Design review of a minibinder against a Prochlorococcus DUF3307 domain-containing protein

Target sequence: MYFLEKLVPLVLGHFVADFAIQTDTVAINKCPNNNSKININWSWWMTGHVSLHGLIVFFVTGNSYLAFAEAIIHFYIDYLKCMGKFNLLIDQTLHIICKMIWVLFIIST

Starting binder, 76 residues: SDAMKNELKFRRKMRKFLHPFMIELRPYLEDKLEEAKKAGDGEAEARTRLTIAAVKITIPISAKNIAQDPINEANQ

Predicted starting complex, target first:
């Protein structure tokens, strides 16, 4: 009960942030290999994107350490996808696995 | 590239799919807020208020993003 009570909001929040809020412009420009050079570097696009994911984890869990960990891990997964190491399916699977890990962490502590 | 182009098409479809789900979430959360108030659960009330505020902000953003999506180039 408690596991699903926390996991469901994390997963739904992830899909909202990653698909509903993330525009085509963000999805393209957050990748160093696709970035427009005009005005805003890829790192700022990426920072904004992963910060939103970290914030969602904070709102659901109340844990700043997990929020920060989410932002960092989300960055690495998205970066590796940008570099061609993952397709979208693997990318999303890894993000969902991270949400499960966060919930297991708060249950065990 | 063709892979990125296909991914963006999928992302646009997913965005459209999620939007009505986000709209239905608001009345559900308003009901949860009233339950938390009646129970005297201050923590649940605060979390629910914050979630409602987030949903109220994100619904119009989602609608704007959908309106700006190039769907078959004939849709707008």
């Amino acid at each position: 009960m408690y596991f699903l009570e926390k996991l469901v909001p994390l997963v739904l929040g992830h899909f909202v942030a990653d698909f509903a809020i993330q525009t085509d412009t963000v999805a393209i420009n957050k990748c160093p290999n696709n970035n427009s050079k005009i005005n805003i570097n890829w790192s700022w696009w990426m920072t904004g994107h992963v910060s939103l994911h970290g914030l969602i984890v904070f709102f659901v869990t109340g844990n700043s350490y997990l929020a920060f960990a989410e932002a960092i891990i989300h960055f690495y997964i998205d970066y590796l996808k940008c570099m061609g190491k993952f397709n979208l399916l693997i990318d999303q699977t890894l993000h969902i696995i991270c949400k499960m890990i966060w919930v297991l962490f708060i249950i065990s502590t | 590239s063709d892979a990125m182009k296909n991914e963006l098409k999928f992302r646009r479809k997913m965005r459209k799919f999620l939007h009505p789900f986000m709209i239905e979430l608001r009345p559900y959360l308003e009901d949860k807020l009233e339950e938390a108030k009646k129970a005297g659960d201050g923590e649940a009330e605060a979390r629910t208020r914050l979630t409602i505020a987030a949903v109220k902000i994100t619904i119009p953003i989602s609608a704007k993003n959908i309106a700006q999506d190039p769907i078959n180039e004939a849709n707008q």

All structures and binding changes described here were computed predictions, and none was measured.

The binder bearing R15->F/L18->M was predicted to engage the target far less tightly than the parent, the starting design. In the binder's first helix, R15 had hydrogen-bonded to the backbone of target F19 and Q22 and formed a salt bridge with target D24. Phenylalanine can do neither and kept only contact with F19. Binder M18 touched more of the target than leucine had, and binder R11 gained backbone hydrogen bonds. The lost arginine was the likelier cause, although the mutations were not separated.

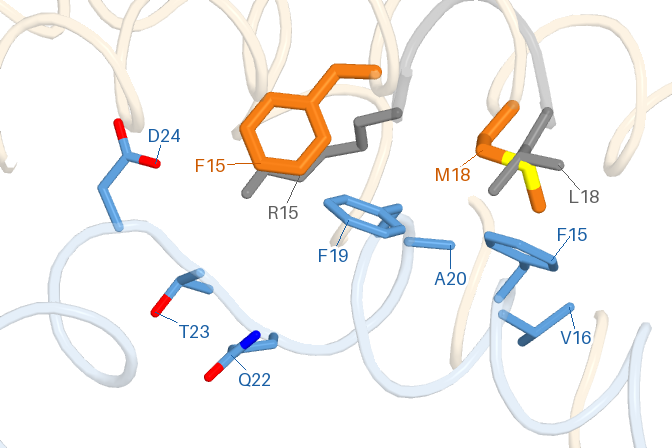
R15->F/L18->M near target F15, F19, Q22 and D24, with old side chains gray, new ones orange and target residues blue. Dashes in these pictures mark polar contacts in a single prediction; the discussion ignores those that don't recur across predictions.

When R12->T was introduced, the modelled complex was much weaker. Binder R12, also in the first helix, had formed a salt bridge with target D24, which the short, neutral threonine only grazed. This single mutation suggested that the position needed reach and positive charge.

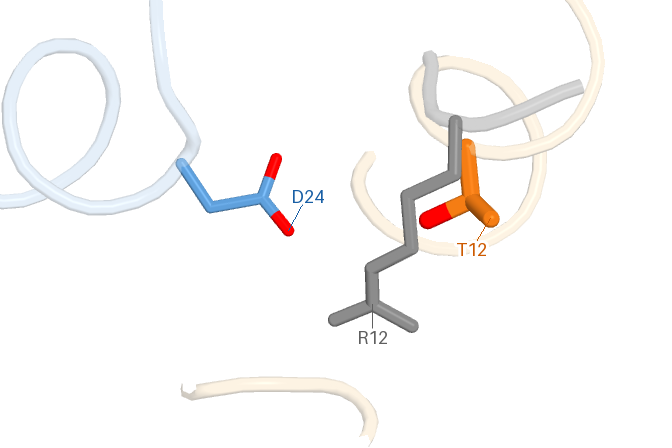
R12->T beside target D24.

The R12->K/L18->Q variant performed worse than the parent in the prediction. Lysine preserved the bridge to target D24. Binder L18 had rested against target F15, whereas glutamine only brushed that ring and its neighbors. A polar amide probably suited this nonpolar patch poorly, though the lysine may also have cost something.

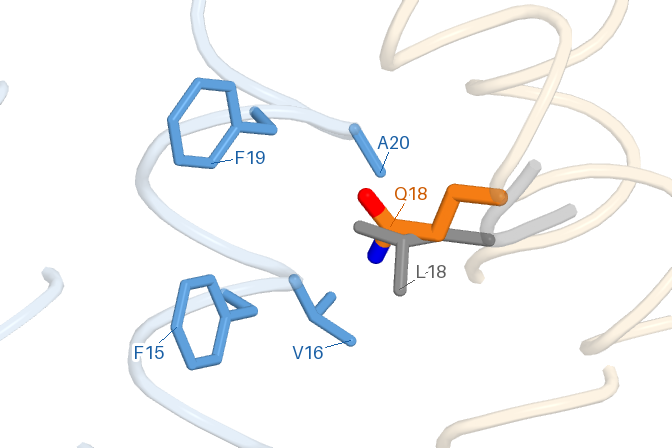
L18->Q near target F15, V16, F19 and A20.

Adding D69->N was expected to weaken binding. D69, in a binder loop, sat near the like charge of target D24. Asparagine removed that apparent repulsion and lay against D24, so the contacts did not explain the loss.

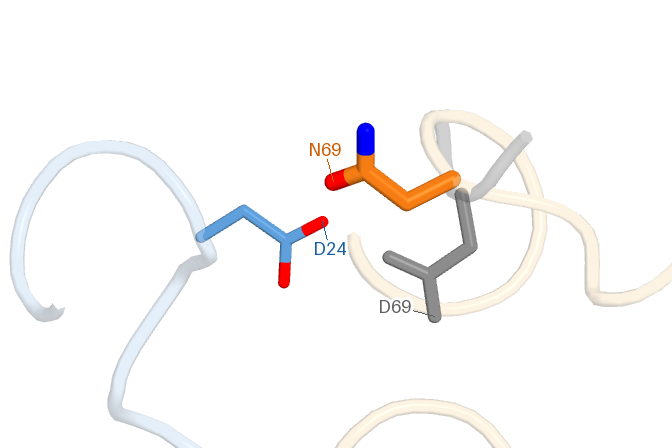
D69->N beside target D24.

With R12->K/L50->F applied, predicted binding was reduced. Lysine again kept the bridge to target D24, and F50, in the binder's second helix, met target F59 as leucine had. Binder R47 gained contact with F59, but binder N65 lost its hydrogen bond to the backbone of target I21. Both lysine variants fell short, hinting that arginine's broader hydrogen-bonding group mattered, but each had a second mutation.

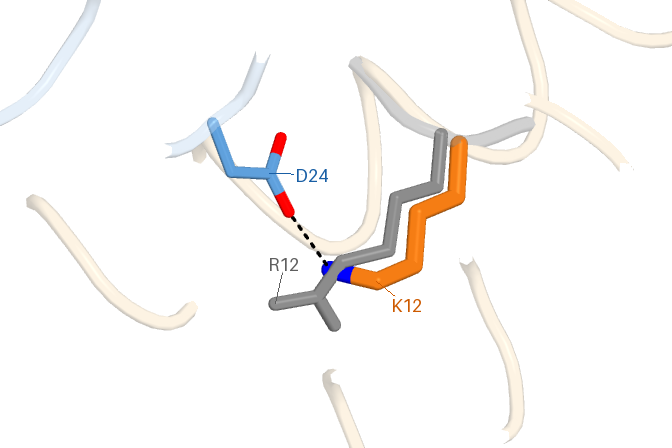
R12->K beside target D24.

The binder bearing R11->V was predicted to engage the target about as tightly as the parent. Binder R11 had hydrogen-bonded to the backbone of target D18 and touched F19, while lying near the positive target residues K30 and K81. Valine kept only the F19 contact, so relief from repulsion may have offset the lost bond. Elsewhere, binder R15 lost its bridge to target D24, and binder N72 gained a hydrogen bond to that residue. The mutation was not kept.

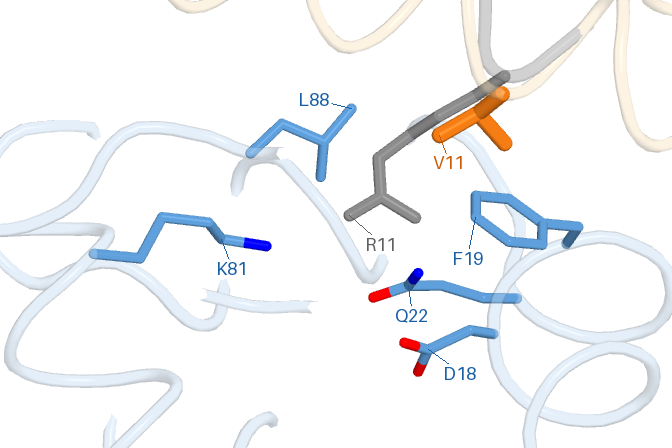
R11->V near target D18, F19 and K81.

When M14->F/R15->S was introduced, the computed complex was far weaker. The binder could not be placed reliably, leaving no new contacts to read. Binder M14 had lain against target F19, and serine was probably too short to reproduce R15's backbone hydrogen bonds. The result fitted a need for R15, although the bulkier F14 could also have contributed.

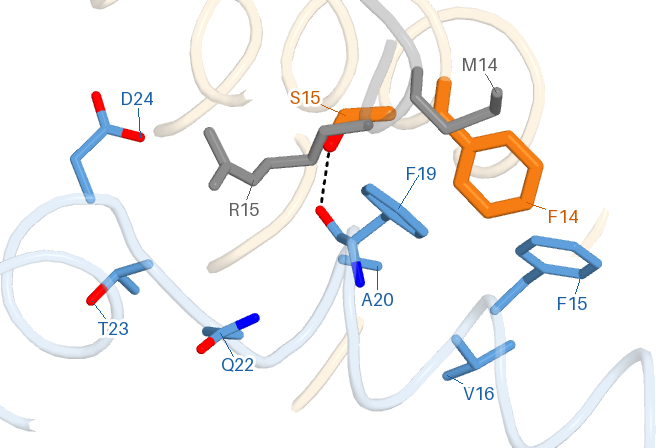
M14->F/R15->S near target F19, A20, Q22 and D24.

The N65->K variant performed far worse than the parent in the prediction. In the binder's second helix, N65 had hydrogen-bonded to the backbone of target A20 and I21. With lysine, no dependable binding arrangement emerged. The longer, charged side chain presumably could not match the geometry of the compact amide.

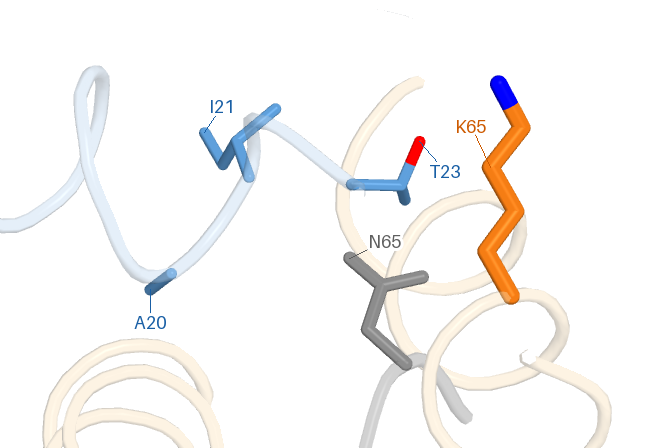
N65->K near target A20, I21 and T23.

Adding E7->L/N65->K was expected to weaken binding greatly. The binder's position was again uncertain. Binder E7 had formed a salt bridge with target K81 and touched L88, and leucine could not supply that charge. Since N65->K alone had caused a large loss, the variant said little about position 7.

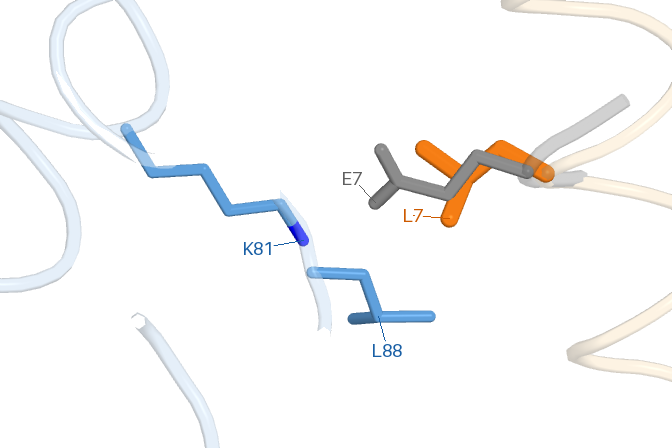
E7->L near target K81 and L88.

With E7->M/L8->Y applied, predicted binding was sharply reduced, and no trustworthy placement was found. Methionine removed the charge that had paired with target K81, while tyrosine added bulk where binder L8 had fitted against target D24 and I28. Either mutation could have unsettled this end of the first helix.

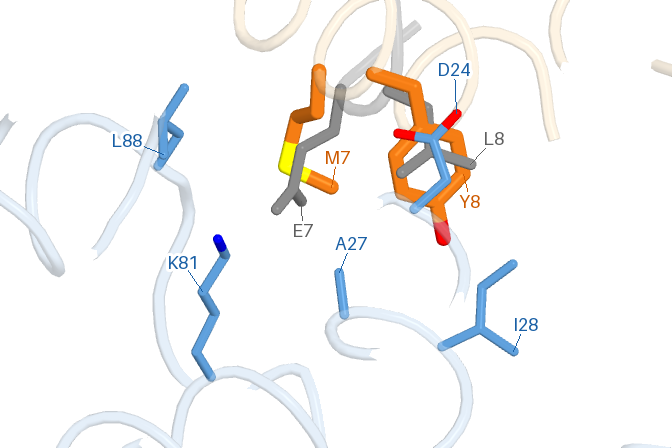
E7->M/L8->Y near target D24, I28, K81 and L88.

The binder bearing D69->E was predicted to engage the target less tightly than the parent. The longer acid made no lasting target contact and no longer sat close to target D24. Both replacements of D69 had thus eased the apparent repulsion and fared worse. Aspartate may have helped shape the binder's loop, but the contacts offered no explanation.

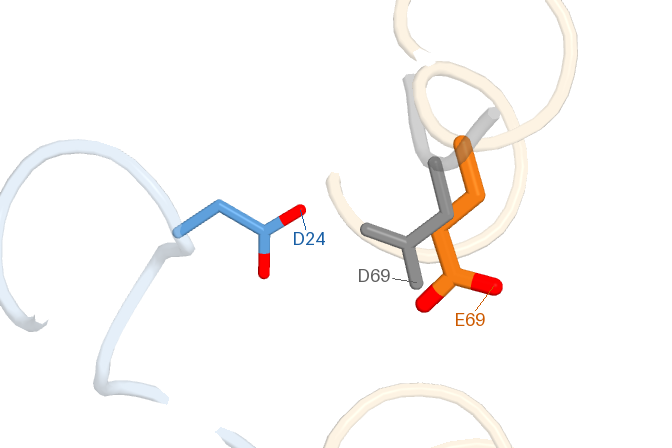
D69->E near target D24.

When T58->V/N72->D was introduced, the modelled complex was tighter, and this variant became the parent. In the binder's second helix, valine kept threonine's contact with target I21 while exchanging a hydroxyl for a methyl, a plausible match for a nonpolar partner. Position 72, in the third helix, had no persistent target contact before or after. Binder N65 gained contact with target T23, while binder M22 lost target A20 and binder I61 lost target I21. Neither mutation could be credited alone.

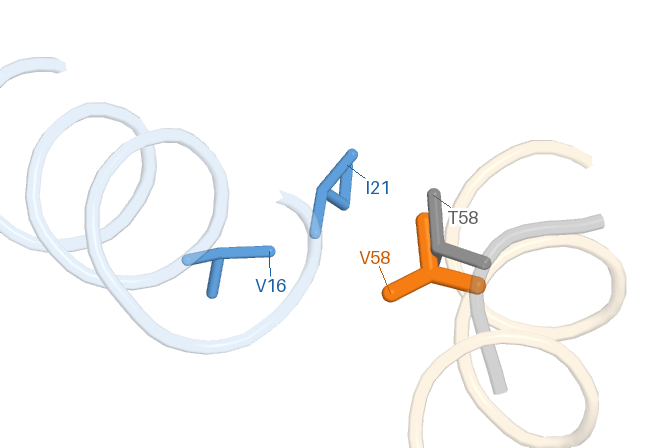
T58->V near target V16 and I21.

The E30->Y/I66->L variant performed on par with the parent in the prediction. Neither binder position, in the first and second helices respectively, made lasting contact with the target in either form, which fitted the neutral result. Binder L18 gained contact with target A20, and binder R15 stopped resting against target F19. The pair was not carried forward.

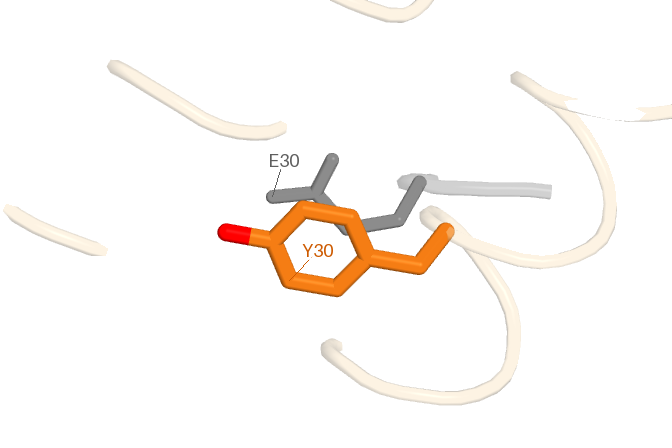
E30->Y in the binder, with no target residue close enough to be drawn.

Adding P20->D was expected to tighten binding, and this variant became the parent. Neither residue at binder position 20 made sustained contact with the target. Binder L18 gained contact with target A20, and binder R47 no longer sat near the like charge of target K6. Proline lacks the backbone NH needed for helical hydrogen bonding, so replacing it may have let the first helix sit better, an indirect effect that remained an inference.

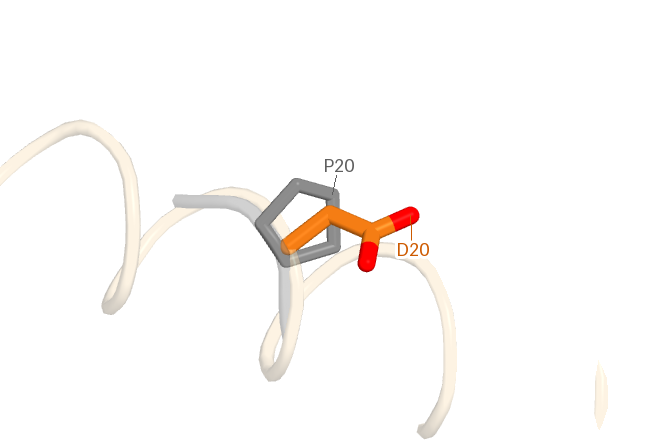
P20->D in the binder, with no target residue close enough to be drawn.

With F21->M/S62->M applied, predicted binding was reduced. Binder M21 only skimmed target L12, where phenylalanine had made no regular contact. Binder S62 had grazed target A20, and methionine settled against both V16 and A20. However, binder R47 lost a salt bridge with target E5, and binder R15 lost its nonpolar contact with target F19. The added bulk may have shifted the helices, or F21 may have supported the binder's fold.

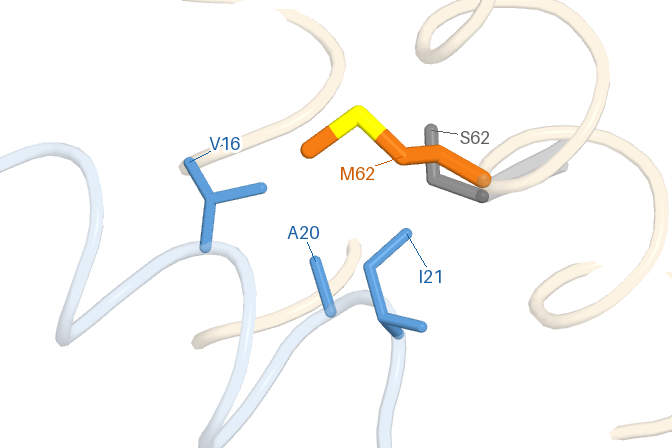
S62->M near target V16, A20 and I21.

The binder bearing L18->V was predicted to engage the target about as tightly as the parent. Valine kept leucine's contacts with target F15 and A20 and added V16. Several nearby contacts formed, while binder F10 lost target F19. The patch apparently accepted a smaller nonpolar side chain without rewarding it, and the parent retained leucine.

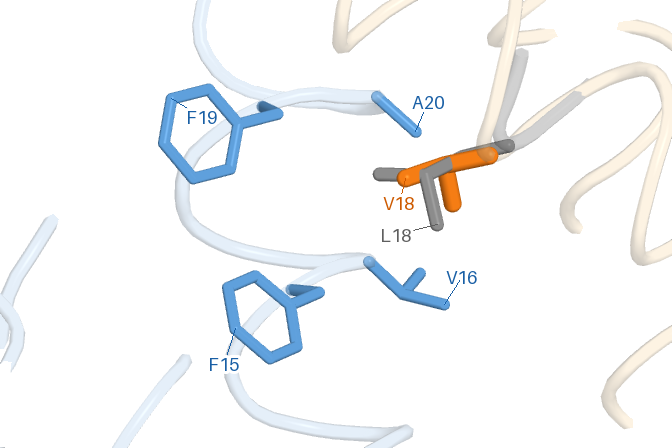
L18->V near target F15, V16, F19 and A20.

When M4->I/N65->M was introduced, the computed complex was much weaker. Binder M4 had rested on target I28, whereas isoleucine only brushed target N34. Binder M65 lay against target I21 and T23, but its side chain could not reproduce asparagine's hydrogen bonds to the A20 and I21 backbone. Together with the lysine result, this pointed to a need for the amide, although M4->I may have shared responsibility.

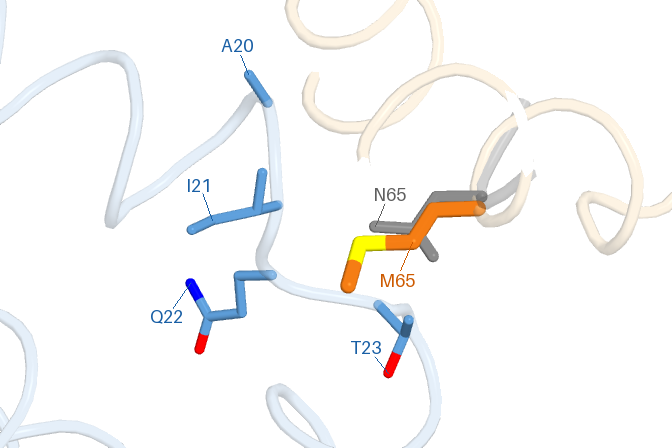
N65->M near target A20, I21, Q22 and T23.

The best design overall carried P20->D/T58->V/N72->D. It was predicted to bind far better than the starting design, with a confidently modelled interface.

Final binder sequence: SDAMKNELKFRRKMRKFLHDFMIELRPYLEDKLEEAKKAGDGEAEARTRLTIAAVKIVIPISAKNIAQDPIDEANQ

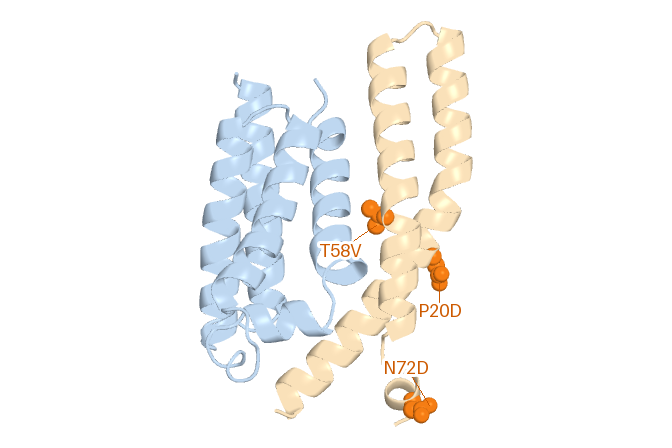
The final complex, with the target pale blue, the binder pale orange and the side chains that differ from the start as orange spheres.

The predictions favored a binder that met target A20 through D24 with precise polar groups. Binder R12, paired with target D24, and N65, bonded to the A20 and I21 backbone, had the clearest support, since a single replacement of either brought a large predicted loss. Binder R15, bonded to the F19 and Q22 backbone, also appeared important, though it was only changed alongside other residues. Binder E7, opposite target K81, and the neighboring L8 were best left alone on more limited evidence.

Around these, the favored interface placed nonpolar binder side chains against nonpolar target residues: F10 and M14 at F19, leucine or valine at position 18 against F15 and A20, L50 at F59 and V58 at I21. Binder position 11 tolerated valine, and position 20 did better with aspartate than proline despite lying off the interface. The predictions argued against giving up the hydrogen-bonding side chains at 12, 15 and 65, replacing D69 merely because it sat near a like charge, or assuming that a larger side chain with more contacts would improve predicted binding.